# Side-chain substitutions in a minibinder against a diatom enzyme

A tryptophan on one of the target's helices was the most distinctive residue at this site, with an aspartate and a glutamate in the loop just after it. The target was a putative gamma-glutamylcyclotransferase from Phaeodactylum tricornutum, and the binder was a 94-residue miniprotein. All structures and binding effects here were inferred by computation, not observed.

Target sequence: MPHSLFVYGTLMAPEVVKTLIGRVPPSMPAILKGYIRHPVIGHVFPGLIKCRDDNVCTEGLMYHELDYKEMRVLDWFEDVEYTRTNIEVQLVGDDSLNIETTQVYVWTNPGSDLDVAKSWVYREFRENRLDWYLKNTVKPCRHGLDELNY

Starting binder: HERELERKIEKVEERYLFLRFIVEKILRRLKSRFRRYLRELISSANGEKKKKKKKKVKKLEKIFESIYSLLYEIAMKILFYFYIIRLSKVLKSQ

Predicted complex (target, then binder):
């Protein structure tokens, strides 16, 4: 059964997802209402938490046509610090908006790990951190997955 | 040829980064398990006992964070030491 996944952080980078699962799945721009992302203190990646204010939005991508093996890889990558949770997103495209049920990785470690005074900014990550992240985290993760025959 | 040496150096670095990733993954999982255990201890208490337990758990969290930071630094230094040893062997063999 095909899966979809809303991503809001480092998985928005095509280089990251391609390294992990071997391809860039089809994607559509999407908006998640009622959640906010913050930097994880001491790390280059964000955590997403539920926000009481439904006017707060987090923008991202919805990947679709993911298979079971690809989802297992992404679960291994996100590990125990996130929980994959059912949510609804608004798809944004050429003036047509649709609501889709999908999944998202929600931060499940203590909220004190998040720098709630800041927003996580994708462009800053991409410009300043992506190459380091690929070398030091993503590629080693893929190496581990290869050792496990994932 | 220098390309051969460069490939050997890259392989040593790749192994180091992989081992570091695995050790970091284990350490993060240990941290998460311990913090979950502490939260469960608080949730099992009621009323005034809960307030006293929160205070004790907060102290334990500070001690744990200090120990965790030290353990992390020691582990990273050990991994880097072995990386340097392996790199030196590759360089000397050329």
């Amino acid at each position: 059964m095909p899966h979809s996944l809303f991503v809001y952080g480092t998985l928005m980078a095509p280089e990251v997802v391609k390294t992990l699962i071997g391809r860039v799945p089809p994607s559509m721009p999407a908006i998640l209402k009622g959640y906010i992302r913050h930097p994880v203190i001491g790390h280059v990646f964000p955590g997403l938490i539920k926000c009481r204010d439904d006017n707060v939005c987090t923008e991202g991508l919805m990947y679709h046509e993911l298979d079971y093996k690809e989802m297992r890889v992404l679960d291994w990558f996100e590990d125990v610090e996130y929980t994959r949770t059912n949510i609804e997103v608004q798809l944004v495209g050429d003036d047509s908006l649709n609501i889709e049920t999908t999944q998202v990785y929600v931060w499940t470690n203590p909220g004190s790990d998040l720098d709630v005074a800041k927003s996580w900014v994708y462009r800053e990550f991409r410009e300043n951190r992506l190459d380091w992240y690929l070398k030091n985290t993503v590629k080693p993760c893929r190496h581990g997955l290869d050792e496990l025959n994932y | 040829h220098e390309r051969e040496l460069e490939r050997k150096i890259e392989k040593v670095e790749e192994r180091y980064l992989f081992l570091r990733f695995i050790v970091e993954k284990i350490l993060r999982r240990l941290k998460s398990r311990f913090r979950r255990y502490l939260r469960e201890l608080i949730s099992s208490a009621n009323g005034e006992k809960k307030k006293k337990k929160k205070k004790k758990v907060k102290k334990l969290e500070k001690i744990f964070e200090s120990i965790y930071s030290l353990l992390y630094e020691i582990a990273m230094k050990i991994l880097f030491y072995f990386y340097i040893i392996r790199l030196s062997k590759v360089l000397k063999s050329q």

The binder met the target through its first helix, where all the substitutions fell. Lys25 lay against that tryptophan, the target's Trp76, while Arg28 and Arg29 paired with the nearby acids. Each mutant was built on and compared with the template, meaning the best design up to that point.

## Histidine in place of Arg28

Histidine in place of Arg28 yielded a binder predicted to grip the target far less firmly than the template. The arginine had rested against the target's Glu81 and formed a salt bridge with it. Histidine is shorter and mostly uncharged, so it probably could not maintain that pairing, although the mutant gave no reliable bound structure in which to check.

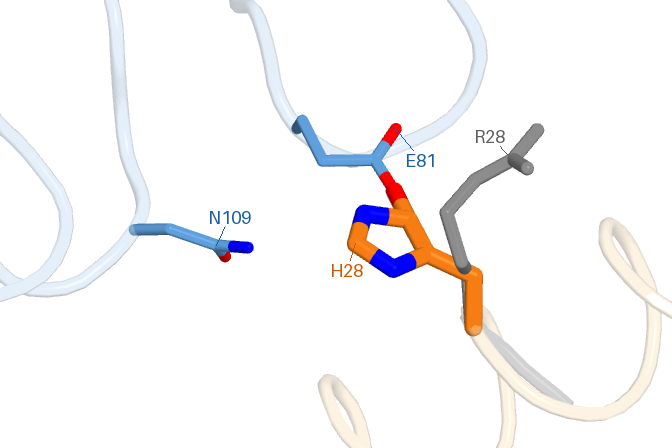
Histidine (orange) in place of Arg28 (gray), with the target's Glu81 and Asn109 in blue. Here and below, any dashes link polar atoms that lie close in one sampled model; the text goes by what most predictions agree on, which may be fewer bonds.

## Leucine in place of Phe18

Leucine in place of Phe18 was classed as affinity-enhancing in the prediction. Phenylalanine had lain against His143 and Gly144 on a target helix, whereas leucine kept only the His143 contact. A smaller hydrophobic group may have fitted that surface more comfortably, but the contacts alone did not explain the gain. This mutant became the template.

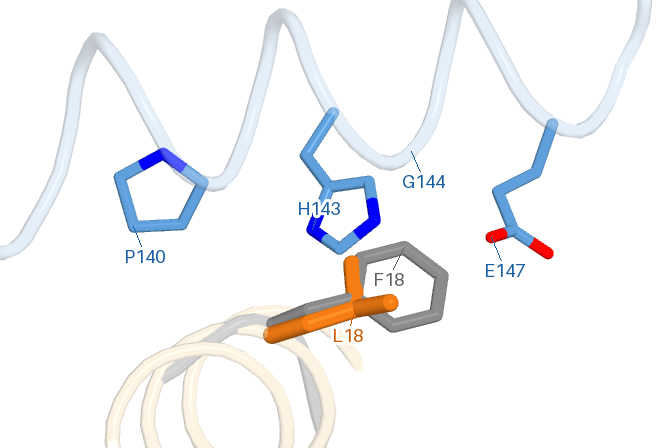
Leucine in place of Phe18, beside the target's Pro140, His143, Gly144 and Glu147.

## Phenylalanine in place of Glu13

With phenylalanine in place of Glu13, the binder was expected to associate much less readily than the template. Glutamate had formed a salt bridge with the target's Lys135, which an uncharged ring cannot do. That loss was a plausible cause, though an uncertain one, since the mutant could not be placed on the target with confidence.

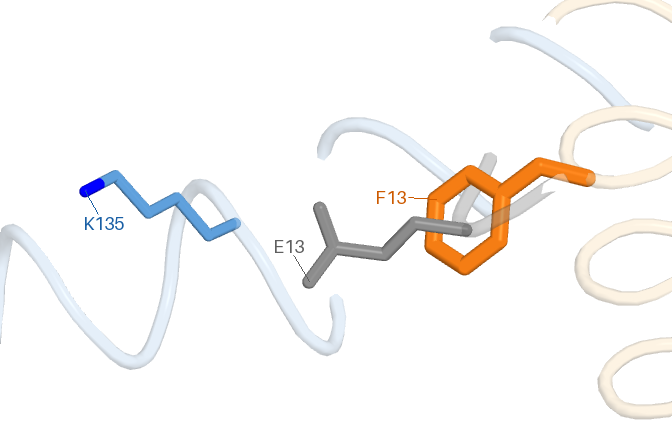
Phenylalanine in place of Glu13, with the target's Lys135.

## Tyrosine in place of Phe21

The mutant with tyrosine in place of Phe21 engaged the target more strongly than the template did, as modelled. Tyrosine preserved the ring's packing against the target's Pro140 and Cys141 and also reached Thr137, whose polar side chain may have suited the added hydroxyl. Elsewhere, the binder's Arg15 gained a salt bridge with the target's Glu147. Tyr21 joined Leu18 in the template.

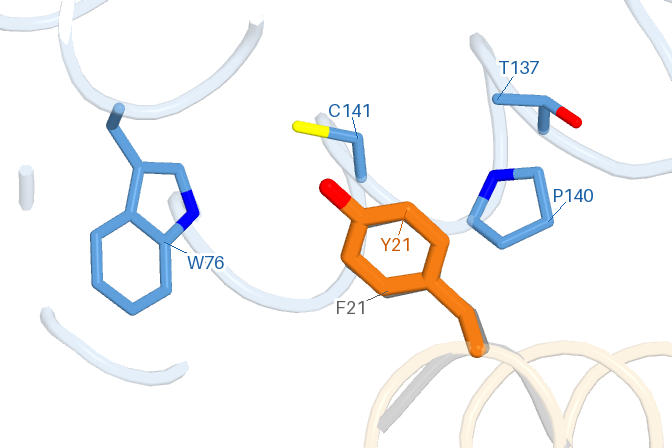
Tyrosine in place of Phe21, among the target's Trp76, Thr137, Pro140 and Cys141.

## Arginine in place of Leu17, asparagine in place of Ser32

Arginine in place of Leu17, together with asparagine in place of Ser32, weakened predicted binding. Leucine had lain against the target's Lys135. Arginine kept that contact and added Asn136, but it brought a positive charge close to the lysine, and the salt bridge from the binder's Glu13 disappeared. Asn32 retained serine's hydrogen bond to the target's Asn109 and also touched Val80. Charge repulsion seemed the likelier explanation, but neither substitution was tested alone.

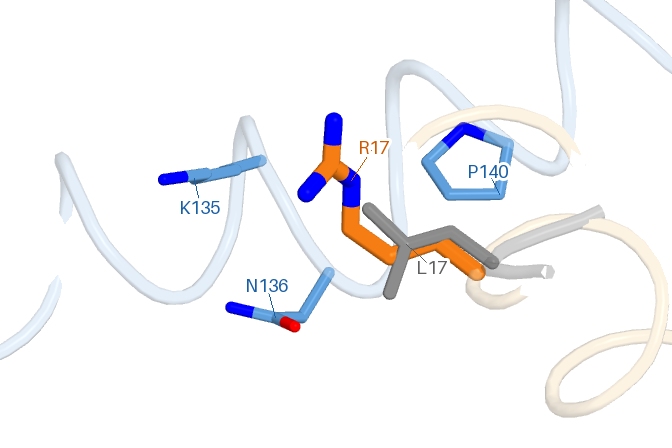
Arginine in place of Leu17, near the target's Lys135, Asn136 and Pro140.

## Alanine in place of Arg29, arginine in place of Lys31

Alanine in place of Arg29 and arginine in place of Lys31 yielded a binder computed to hold the target more firmly. Arg29 had lain against the target's Asp79 and Val80, with a salt bridge to the aspartate, while alanine only grazed them. Lys31 had made no lasting contact, and its replacement just brushed the target's Asp113.

Meanwhile, the binder's Arg28 gained packing against the target's His43 and Phe45, and Arg33 settled onto Val80. Removing a long side chain may have let its neighbours seat better, but the credit belonged to the pair of substitutions. Both entered the template.

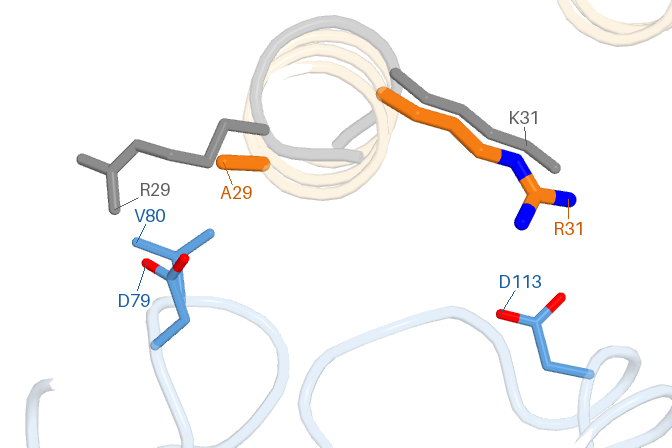
Alanine in place of Arg29 and arginine in place of Lys31, with the target's Asp79, Val80 and Asp113.

## Tyrosine in place of Arg33

Tyrosine in place of Arg33 was rated roughly affinity-neutral in the prediction. Both side chains lay against the target's Val80, suggesting that a ring could substitute for arginine's hydrocarbon stem and that the charge mattered little. The binder's Arg28 lost its contact with the target's His43 at no apparent cost. The template kept Arg33.

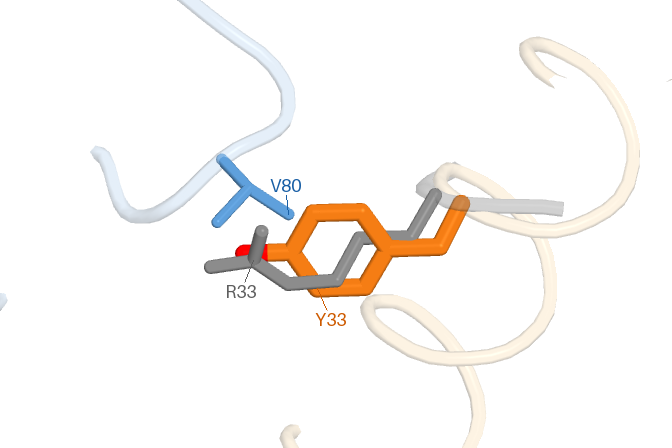
Tyrosine in place of Arg33, next to the target's Val80.

## Methionine in place of Tyr21

Methionine in place of Tyr21 gave a mutant expected to associate less readily than the template. It still touched the target's Pro140 and Cys141 but exchanged Thr137 for Trp76. The binder's Leu17 picked up Pro140, while Arg15 lost its bridge to Glu147 and Arg28 left His43. A flexible chain may have supported this region less well than a rigid ring with a polar tip.

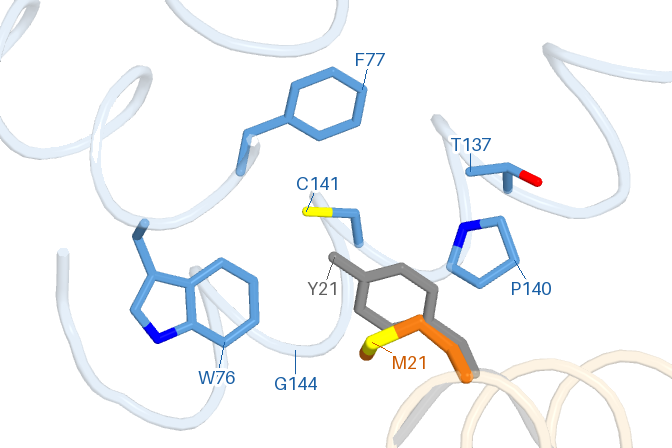
Methionine in place of Tyr21, with the target's Trp76, Thr137, Pro140 and Cys141.

## Asparagine in place of Arg20

The mutant with asparagine in place of Arg20 was predicted to engage the target about as strongly as the template did. Arginine had hydrogen-bonded to the target's Asn136, whereas the shorter asparagine made no persistent contact. That bond apparently contributed little, perhaps because water could satisfy the same groups. The template was unchanged.

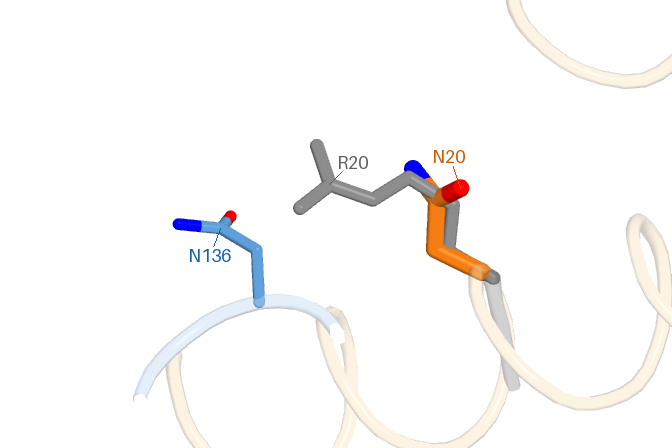
Asparagine in place of Arg20, with the target's Asn136.

## Tryptophan in place of Tyr21

Tryptophan in place of Tyr21 weakened modelled binding. The larger ring kept tyrosine's contacts with the target's Thr137, Pro140 and Cys141 and added Trp76. The binder's Arg31 also gained a salt bridge to Asp113, but Lys25 stopped packing against Asp79. The extra bulk may have disturbed that lysine, one helical turn away. Touching more of the target did not guarantee a better result.

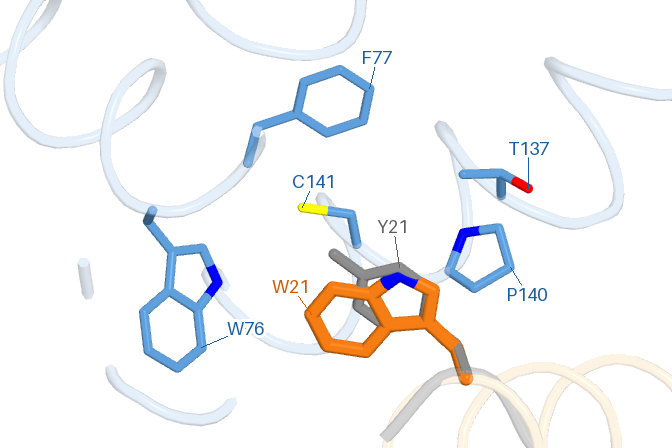
Tryptophan in place of Tyr21, among the target's Trp76, Thr137, Pro140 and Cys141.

## Tyrosine in place of Arg39

Tyrosine in place of Arg39 yielded a binder expected to grip about as firmly as the template. In the template, arginine lay against the target's Pro110 and hydrogen-bonded to the backbone of Thr108. Tyrosine kept only the proline contact. The binder's Arg31 gained a bridge to Asp113 and Arg33 left Val80, so small gains and losses may have cancelled. Arg39 stayed.

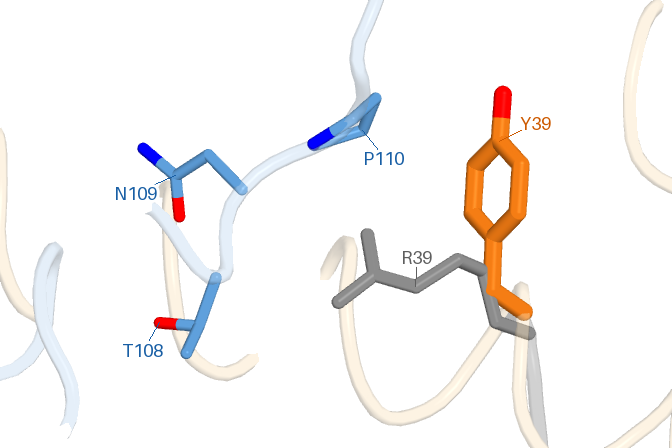
Tyrosine in place of Arg39, beside the target's Thr108, Asn109 and Pro110.

## Histidine in place of Lys25

Histidine in place of Lys25 was scored as strongly affinity-reducing by the prediction. Lysine had packed against the target's Trp76 and Asp79, hydrogen-bonded to the tryptophan's backbone and formed a salt bridge with the aspartate. Histidine kept the packing and hydrogen-bonded to Asp79, but lost both the bridge and the backbone bond. The position seemed to need a positive charge on a long, flexible stem.

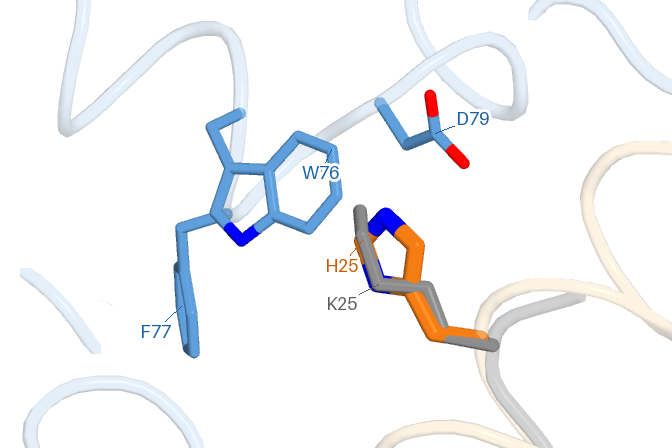
Histidine in place of Lys25, with the target's Trp76, Phe77 and Asp79.

## Tyrosine in place of Arg35, isoleucine in place of Arg39

With tyrosine in place of Arg35 and isoleucine in place of Arg39, the binder was computed to associate about as readily as the template. Tyr35 stayed against the target's Pro110 but gave up arginine's salt bridge to Asp113. Ile39 kept neither the Thr108 nor the Pro110 contact. The binder's Arg31 took over the Asp113 bridge, which may have compensated, and Ser32 replaced Arg33 against Val80. Neither substitution was carried forward.

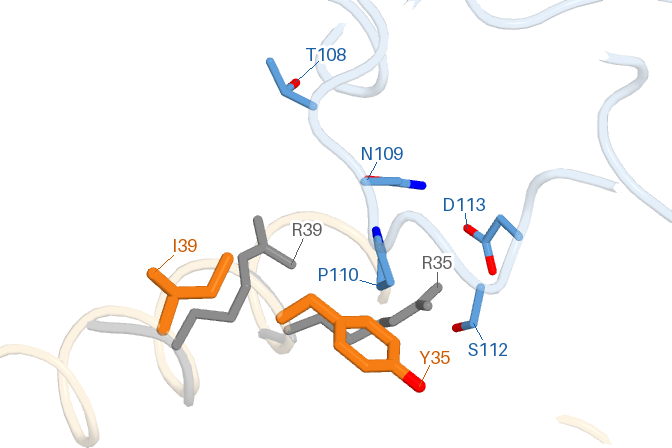
Tyrosine in place of Arg35 and isoleucine in place of Arg39, near the target's Thr108, Pro110 and Asp113.

## Alanine in place of Leu18, lysine in place of Arg20

The mutant with alanine in place of Leu18 and lysine in place of Arg20 engaged the target far less strongly in the prediction. Alanine still touched the target's His143, while lysine lost the hydrogen bond to Asn136. The binder's Arg15 lost its bridge to Glu147, and Arg31 gained one to Asp113. Since the Asn136 bond had been dispensable earlier, too little hydrophobic bulk at position 18 was a reasonable suspect, although alanine was never tested alone.

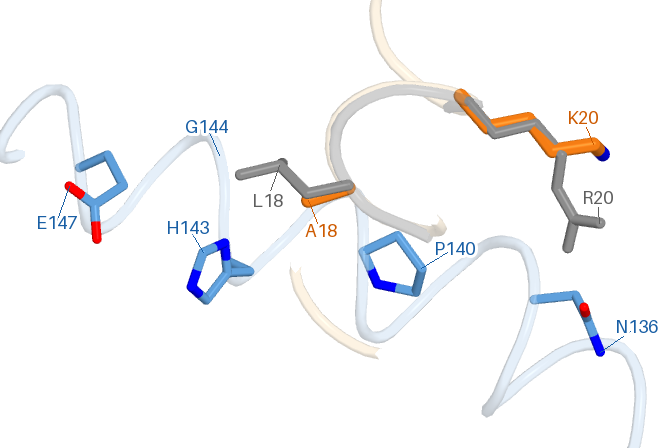
Alanine in place of Leu18 and lysine in place of Arg20, with the target's Asn136, His143 and Glu147.

## Tyrosine in place of Lys25, histidine in place of Arg39

Tyrosine in place of Lys25, combined with histidine in place of Arg39, greatly weakened predicted binding. Tyr25 lay against the target's Trp76 and Val80 without lysine's backbone bond or Asp79 bridge. His39 lost the Thr108 bond and scarcely reached Pro110. The binder's Arg15 left Glu147 and Arg28 left His43 and Phe45, although Arg31 bridged to Asp113 and Arg36 hydrogen-bonded to Asn109. Earlier mutants pointed toward position 25 as the cause, but this pair could not establish that.

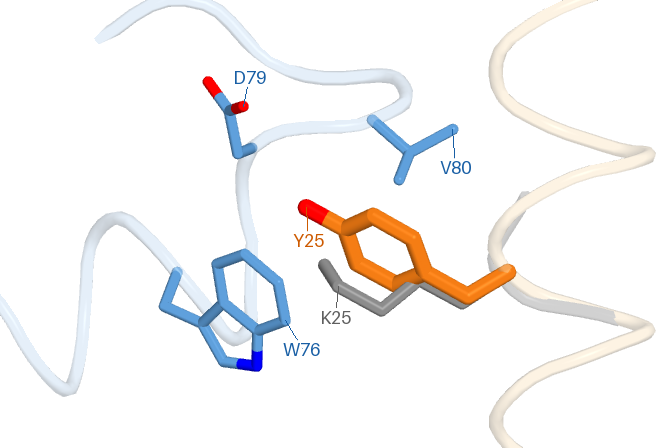
Tyrosine in place of Lys25, with the target's Trp76, Asp79 and Val80.

## Aspartate in place of both Arg15 and Arg28

Aspartate in place of both Arg15 and Arg28 yielded a binder expected to hold the target much less firmly. Asp15 lost the salt bridge to the target's Glu147. Asp28 lost arginine's packing against His43, Phe45 and Glu81, and put a negative charge beside the glutamate it had previously paired with. The binder's Arg33 also left Val80, while Arg31 gained a bridge to Asp113. Both charge reversals looked ill-suited to their acidic neighbours, and their effects could not be separated.

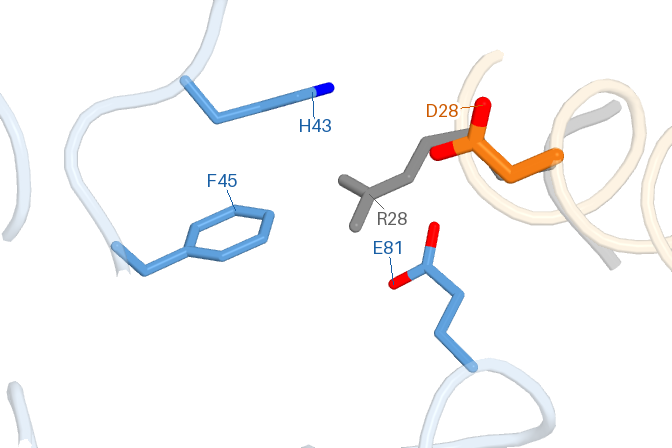
Aspartate in place of Arg28, near the target's His43, Phe45 and Glu81.

## Valine in place of Arg28

Valine in place of Arg28 was predicted to be strongly affinity-reducing. It touched the target's Glu81 but formed no salt bridge and fell short of His43 and Phe45. The binder's Arg33 again left Val80. As with histidine and aspartate, the replacement lacked arginine's length and positive charge, and probably both mattered.

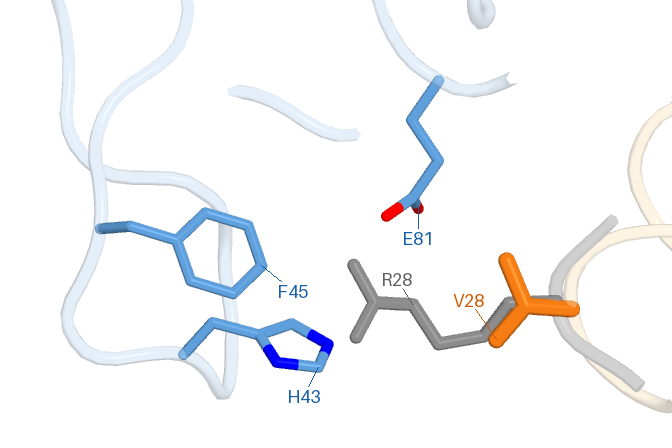
Valine in place of Arg28, with the target's His43, Phe45 and Glu81.

## The best design and what the target favored

The best design carried leucine in place of Phe18, tyrosine in place of Phe21, alanine in place of Arg29 and arginine in place of Lys31. It was predicted to bind far better than the starting binder, with a confidently modelled interface.

Final binder: HERELERKIEKVEERYLLLRYIVEKILRALRSRFRRYLRELISSANGEKKKKKKKKVKKLEKIFESIYSLLYEIAMKILFYFYIIRLSKVLKSQ

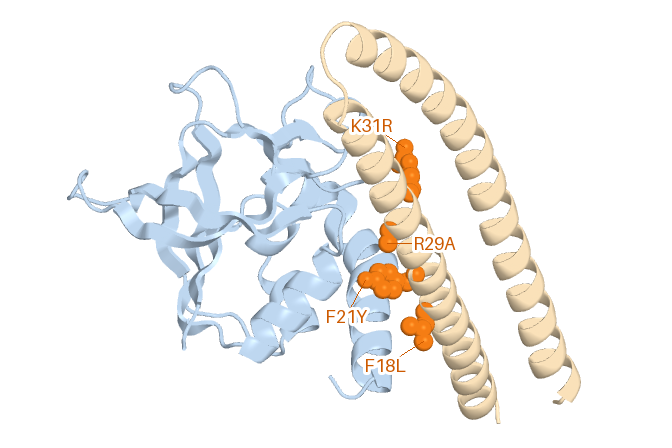
The whole final complex, with the target in pale blue, the binder in pale orange and the side chains that differ from the start as orange spheres.

The predictions favored long, positive side chains at binder positions 25 and 28: lysine for the target's Trp76 and Asp79, and arginine for Glu81, His43 and Phe45. Every mutant that replaced either fared far worse. Near the target's Lys135, they favored glutamate at 13 and, less certainly, an uncharged residue such as leucine at 17.

Against the target helix running from Thr137 to His143, fit appeared to count for more than size. Tyrosine at binder position 21 was preferred to phenylalanine, methionine and tryptophan, and leucine at 18 to phenylalanine. Alanine at 29 and arginine at 31 were favored as a pair, while positions 20, 33, 35 and 39 tolerated some replacements without improving.

The predictions argued against shortening or neutralizing Lys25 and Arg28, and against an aromatic ring at 13. On the evidence of double mutants only, they also discouraged shrinking position 18 to alanine and placing like charges beside the target's Lys135 or Glu81.